User: The target is a DUF4160 domain-containing protein from Pseudomonadota: MVTTARFDDVRVVIYSNDHRPCHVHVMNWEHEAVFHLRCPEGPPQLRINYGFTYRRLKLLCALLTEDLAYQCQQWKEIHGDFD

The starting minibinder is: SLIRFVLRELPRALARAAKSNPRYRALAKEVGNTYLDIVEEYLTKNGLDDDDDPEVIDRAIAVIEAKLIERFPKMADFLRRVFAPFERAWERLR

A model of the two together, with the target as the first chain:
Amino acid sequence: MVTTARFDDVRVVIYSNDHRPCHVHVMNWEHEAVFHLRCPEGPPQLRINYGFTYRRLKLLCALLTEDLAYQCQQWKEIHGDFD
Amino acid sequence: SLIRFVLRELPRALARAAKSNPRYRALAKEVGNTYLDIVEEYLTKNGLDDDDDPEVIDRAIAVIEAKLIERFPKMADFLRRVFAPFERAWERLR
């Protein structure tokens, strides 16, 4: 597993043995969400939510959008391709 | 798989159990954050990717449990109870 970013109280994680398409897990001690990054262009799209509020998900999506190039680069370094 | 147990199922069970226990509710966030730090350190130091080998999974879960109990020794019985189903769950994958 690779922690690619930390925002607020969450960490953004890419798992080494995960399946395509390109995505990240955003988690804290209590909640998790999965965003399809839609690399290279985005925008990131919420795929699964485990407990985050709508307002938190909007903020997380905006932060991932701002960091998209780095997140897509990290995915590609780990998995080789986006799809 | 190792990642599913230690980064998805176990942390959720820990968070639910800690929040629902009046004795430990106030510590739930601290314990959960410490758990995630322990898992991240363990996987990184051992160079572990996800894995389906029952022995790898069992060793990782046992080490993570021991390290968490080391940090919160007064919660040892509670933590053992939270971890117990996961020691038995992966046995069914054989």

How does it sit?

Model: All structures and outcomes here are computed predictions, untested by experiment. Two helices do most of the touching. Binder Ala15, Lys19, Ala28 and Lys29 gather around target Trp29. Binder Arg8 and Arg12 pair with target Glu32, while binder Asp37 and Glu40 meet target Arg11. From a loop, binder Asp49 hydrogen-bonds to target Ser16. This is our first template, the design each mutant is built on and compared with until one beats it.

User: Which direction does binding move with A15K+E40K+D50E?

Model: Downward, in the prediction, so the template stays. The mutant has no reliable placement. Binder Glu40, in helix 2, normally forms salt bridges with target Arg6 and Arg11. Lysine probably repels them, though the other substitutions may contribute.

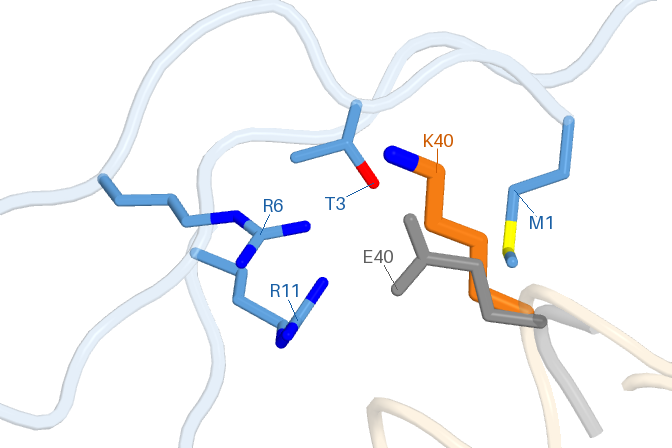
E40K near target Met1, Thr3, Arg6 and Arg11, with the old side chain gray, the new one orange and target residues blue. The close-ups each come from a single predicted structure, whose polar contacts are dashed; the text goes by what most predictions agree on, which may be fewer bonds.

User: What is the expected effect of K29G+D50G?

Model: It is expected to diminish binding. Glycine removes the helix 2 lysine that rests on target Trp29, and the docking becomes uncertain. Binder Asp50 only grazes target Asn17, so it has less contact to lose.

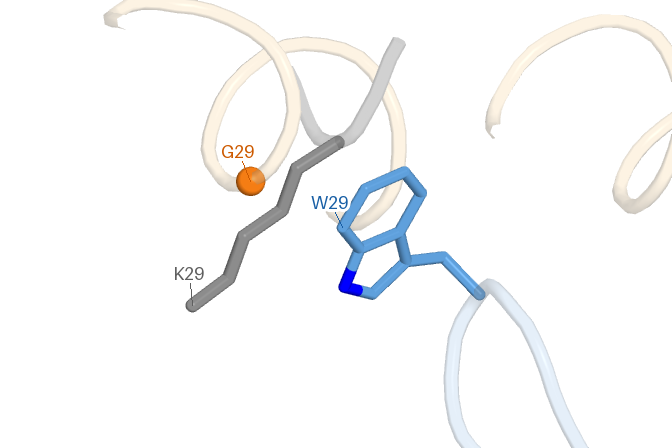
K29G beside target Trp29.

User: Give a verdict on P11G+K29R: tighter, looser or the same?

Model: Much tighter, as modelled, and this becomes the template. The binder shifts, and its residue 29 trades target Trp29 for a salt bridge with target Asp8. Binder Arg4 gains target Tyr15 and Asp18, while binder Ile3 and Leu7 leave that tyrosine. Binder position 11 hardly touches the target either way, but losing proline may relax helix 1. Either substitution could be responsible.

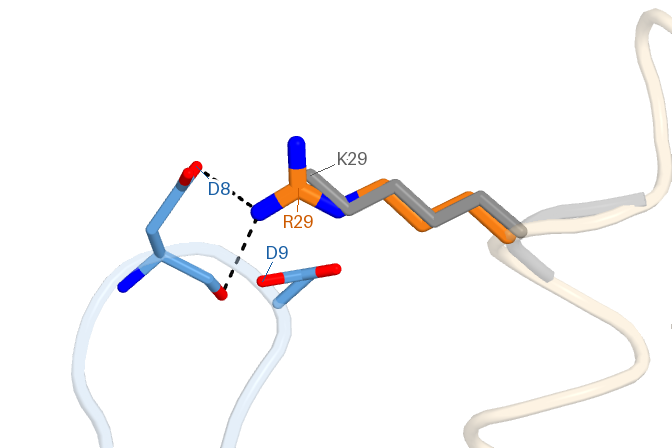
K29R near target Asp8 and Asp9, with the old binder laid onto the new pose.

User: Does binding get worse or better with R8Y+A15G?

Model: Far worse, by prediction, with no dependable pose. In helix 1, tyrosine cannot replace binder Arg8's salt bridge to target Glu32, and glycine removes the methyl group lying against target Trp29 and Glu30.

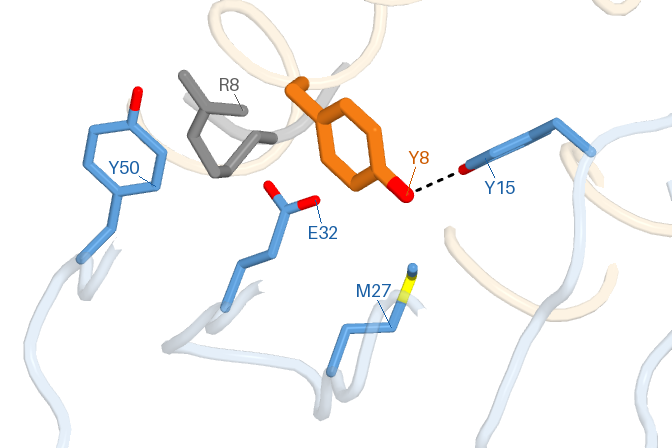
R8Y among target Tyr15, Met27, Glu32 and Tyr50.

User: Which way does binding move with A28D+D50G?

Model: Upward, as computed, and both substitutions join the template. Binder Ala28 in helix 2 only brushes target Trp29, whereas aspartate lies against it and forms a hydrogen bond. In the binder loop, Gly50 largely lets go of target Asn17, but neighbouring Asp49 gains a backbone hydrogen bond to it. Both changes may help.

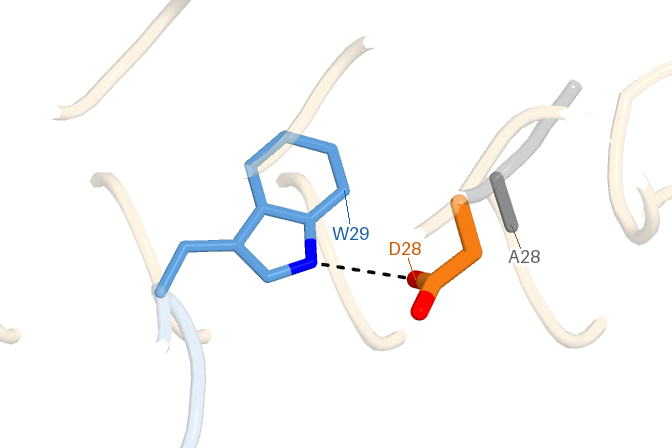
A28D beside target Trp29.

User: What should I expect from R8L+A15L?

Model: Greatly diminished predicted binding, with no clear placement. In this template, binder Arg8 pairs with target Glu32 and hydrogen-bonds to the backbone of target Asn28 and His31. Leucine's side chain can do neither, and at binder position 15 it may crowd target Trp29.

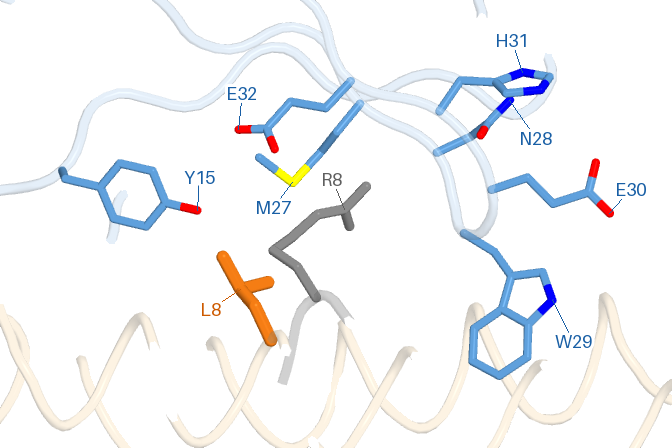
R8L with target Tyr15 and the stretch from Met27 to Glu32.

User: Is K74G+L79W tighter, looser or the same?

Model: Looser, in the prediction. Neither the loop position 74 nor the helix 4 position 79 holds a steady target contact, before or after. Binder Asp49 loses its hydrogen bonds to target Ser16 and Asn17, but the contacts don't explain why.

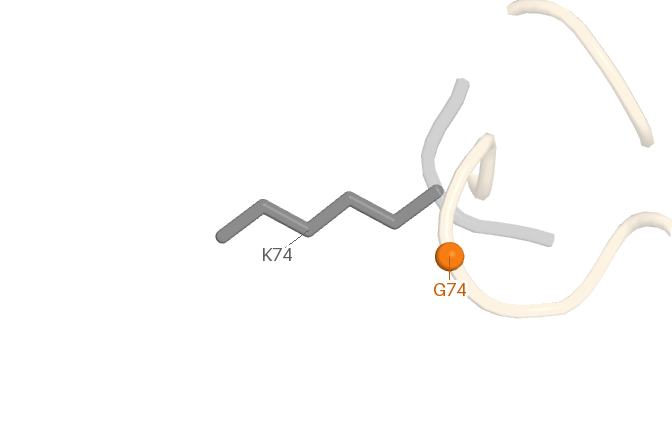
K74G, with no target residue close enough to draw.

User: Is R29G+N33D worse or better?

Model: Much worse, as modelled. In helix 2, binder Asp33 gains salt bridges to target Arg6 and Arg11, but Gly29 gives up contact with target Asp9. Binder Asp37 also loses target Arg6, and binder Arg4 loses target Tyr15 and Asp18. The new charge pairs apparently fail to cover those losses.

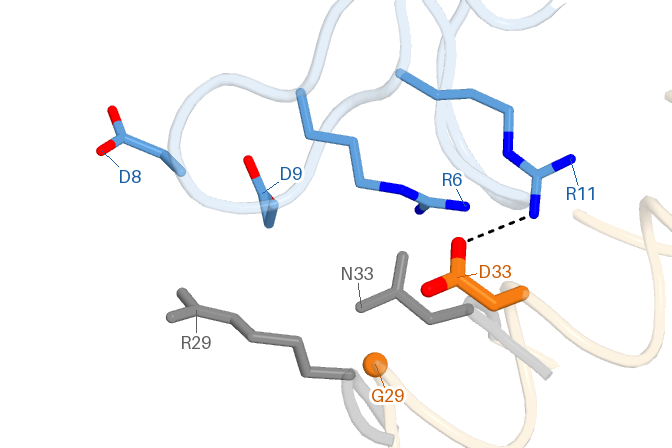
N33D and R29G near target Arg6, Asp8, Asp9 and Arg11.

User: Where does binding go with A15V+D49L?

Model: Sharply downward, by prediction. Binder Asp49 hydrogen-bonds with target Met1, Ser16 and Asn17, while leucine makes no lasting contact, suggesting that the loop loses a polar anchor. Binder Val15 keeps alanine's contact with target Trp29 but not Glu30.

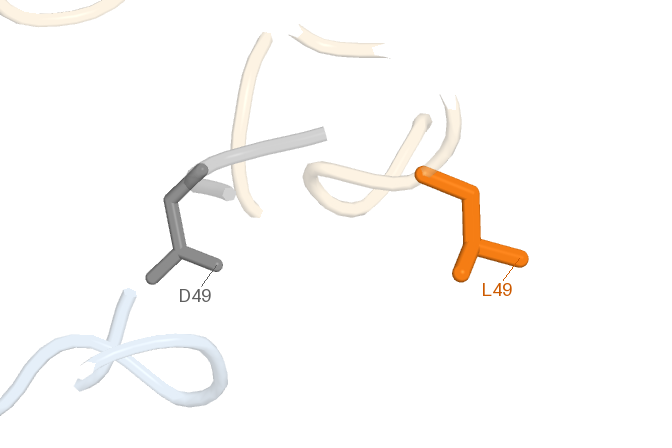
D49L, with the old binder laid onto the new pose and no target residue near enough to draw.

User: What is the expected effect of V31I+L36S+D49A?

Model: It is expected to diminish binding greatly, and no convincing pose emerges. Binder Leu36 in helix 2 lies across target Arg11, Met27, Asn28 and Trp29, a space serine is probably too small and polar to fill. Binder Ala49 lacks the hydrogen-bonding carboxylate, and Ile31 adds bulk beside target Trp29.

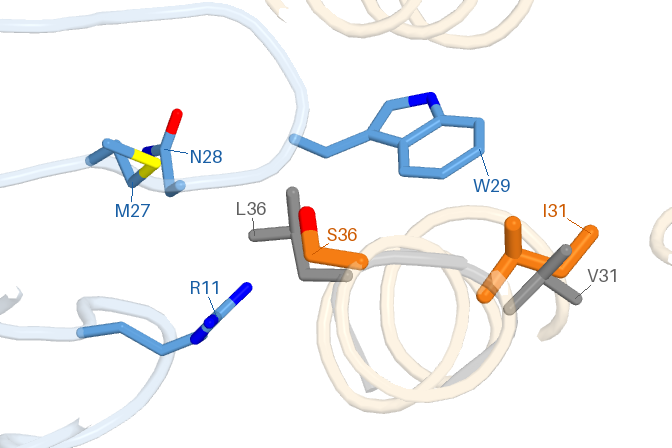
L36S and V31I near target Arg11, Met27, Asn28 and Trp29.

User: Your verdict on R4I+R8Y+R12V?

Model: Far looser, as computed, with the docking unresolved. The three helix 1 arginines meet target Asp18, Glu32 and Glu30, respectively. Uncharged replacements presumably remove much of the attraction to these acids.

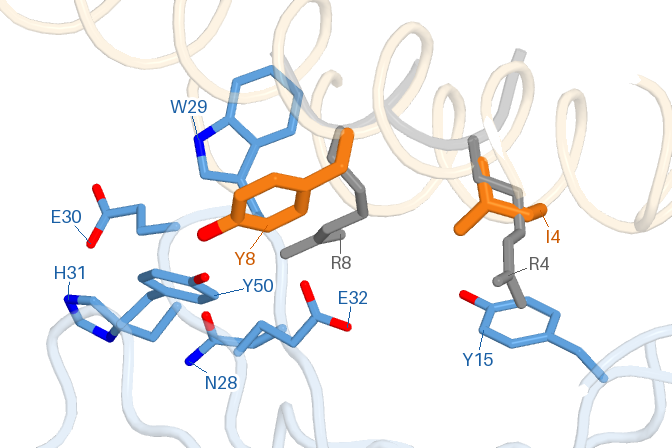
R8Y and R4I near target Tyr15, Trp29, Glu30, Glu32 and Tyr50.

User: Does R4W+G32W+D37Q make binding worse or better?

Model: Much worse, in the prediction, and the binder cannot be placed with confidence. The substitutions remove the charges that link binder Arg4 to target Asp18 and binder Asp37 to target Arg6 and Arg11. Tryptophan may also be too large where binder Gly32 skims target Trp29.

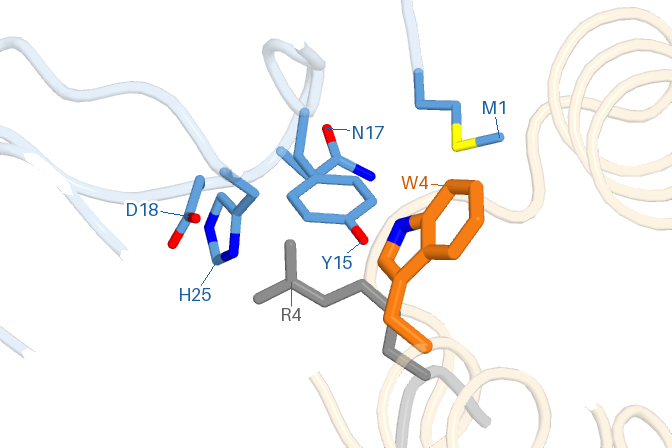
R4W among target Met1, Tyr15, Asn17, Asp18 and His25.

User: Which direction with R4Q+R29G+K74E?

Model: Steeply downward, as modelled. Binder Gln4 keeps target Tyr15 and hydrogen-bonds to Asn17, but lacks the salt bridge to target Asp18. Binder Gly29 leaves target Asp9, and position 74 stays off the interface. Again, losing arginines near target acids is a plausible cause.

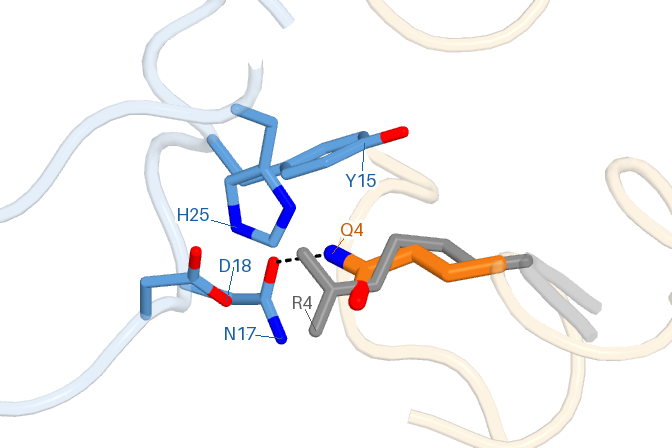
R4Q near target Tyr15, Asn17, Asp18 and His25.

User: What effect should L14N+N33M+D37L have?

Model: A large predicted loss of binding, without a trustworthy pose. Binder Leu14 offers target Trp29 a hydrophobic surface, while binder Asn33 and Asp37 make polar contacts with target Arg11. The mutant reverses that chemistry, which probably suits neither patch.

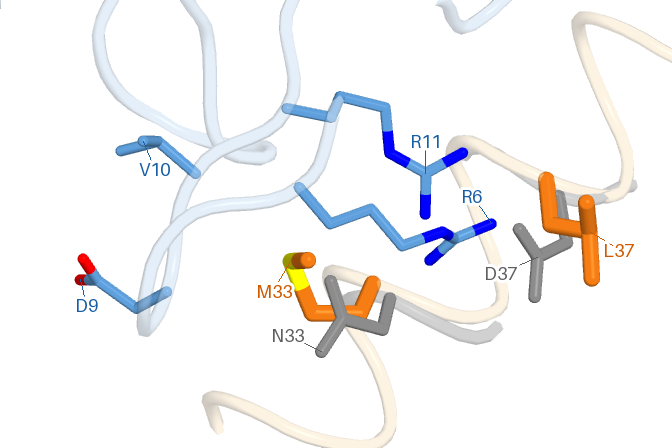
N33M and D37L near target Arg6, Asp9, Val10 and Arg11, with the mutant laid onto the template's pose.

User: Tighter, looser or the same with R4Q+V31L+D49E?

Model: Looser, by prediction. Binder Leu31 still touches target Trp29, and binder Glu49 still hydrogen-bonds to target Met1 and Ser16, though not Asn17. Binder Gln4 forfeits the salt bridge to target Asp18, and binder Glu40 loses its bond to the backbone of target Thr3. These polar losses may add up.

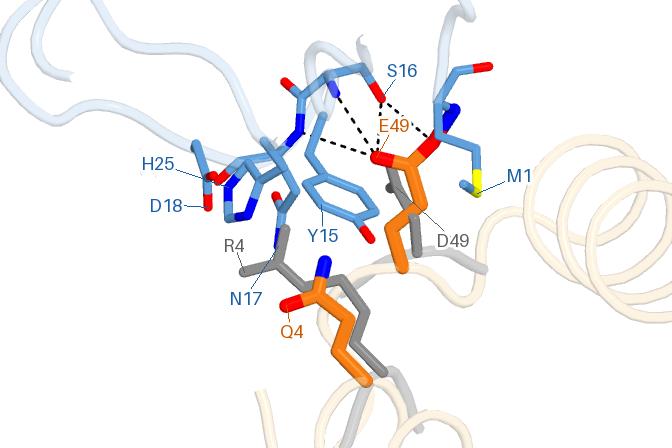
D49E and R4Q near target Met1, Tyr15, Ser16, Asn17 and Asp18.

User: Worse or better with V31L+L43W+L79W?

Model: Better, as computed, and all three are kept. Binder Leu43 in helix 2 scarcely reaches target Met1, whereas tryptophan's broad ring rests on both Met1 and Tyr15. Binder Leu31 stays against target Trp29, which binder Trp79 now grazes. The added packing may outweigh the hydrogen bonds lost from the backbone of target Met1. V31L and L79W each appear in a losing mutant, which points toward L43W without isolating it.

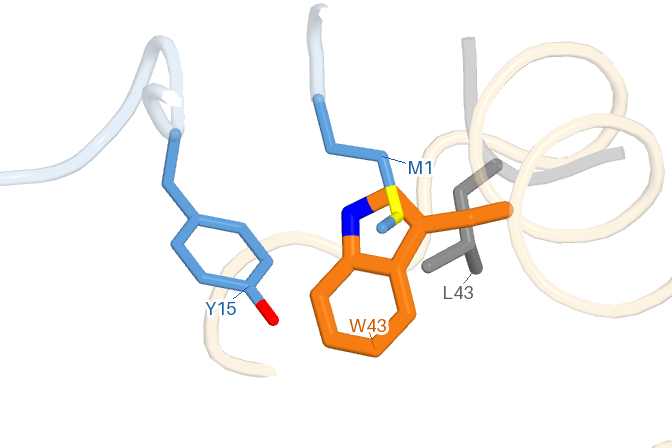
L43W beside target Met1 and Tyr15.

User: Which design is best overall?

Model: That one, carrying P11G+A28D+K29R+V31L+L43W+D50G+L79W, is predicted to bind far better than the start. Its sequence is: SLIRFVLRELGRALARAAKSNPRYRALDRELGNTYLDIVEEYWTKNGLDGDDDPEVIDRAIAVIEAKLIERFPKMADFWRRVFAPFERAWERLR

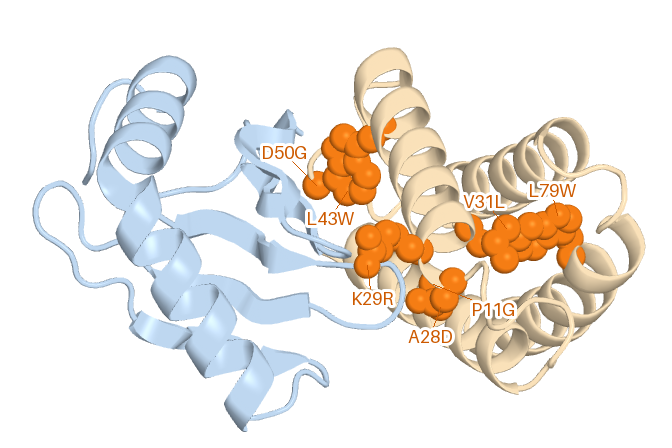
The final complex, with the target pale blue, the binder pale orange and side chains that differ from the start as orange spheres.

User: What does this target want from a binder?

Model: The predictions favor matched charges around a well-covered target Trp29. Binder arginines at 4, 8 and 29 meet target Asp18, Glu32 and Asp8, respectively, while binder Asp37 and Glu40 face the target's Arg6 and Arg11 patch. Around target Trp29, they favor binder leucines at 14, 31 and 36, a small Ala15 and a hydrogen-bonding Asp28. They also favor a large aromatic at binder position 43 against target Met1 and Tyr15, and binder Asp49 beside target Ser16.

They argue against stripping those charges, replacing binder Ala15 or Asp49, or making binder Leu14 or Leu36 polar. Because every mutant combines substitutions, each single-position preference remains an inference.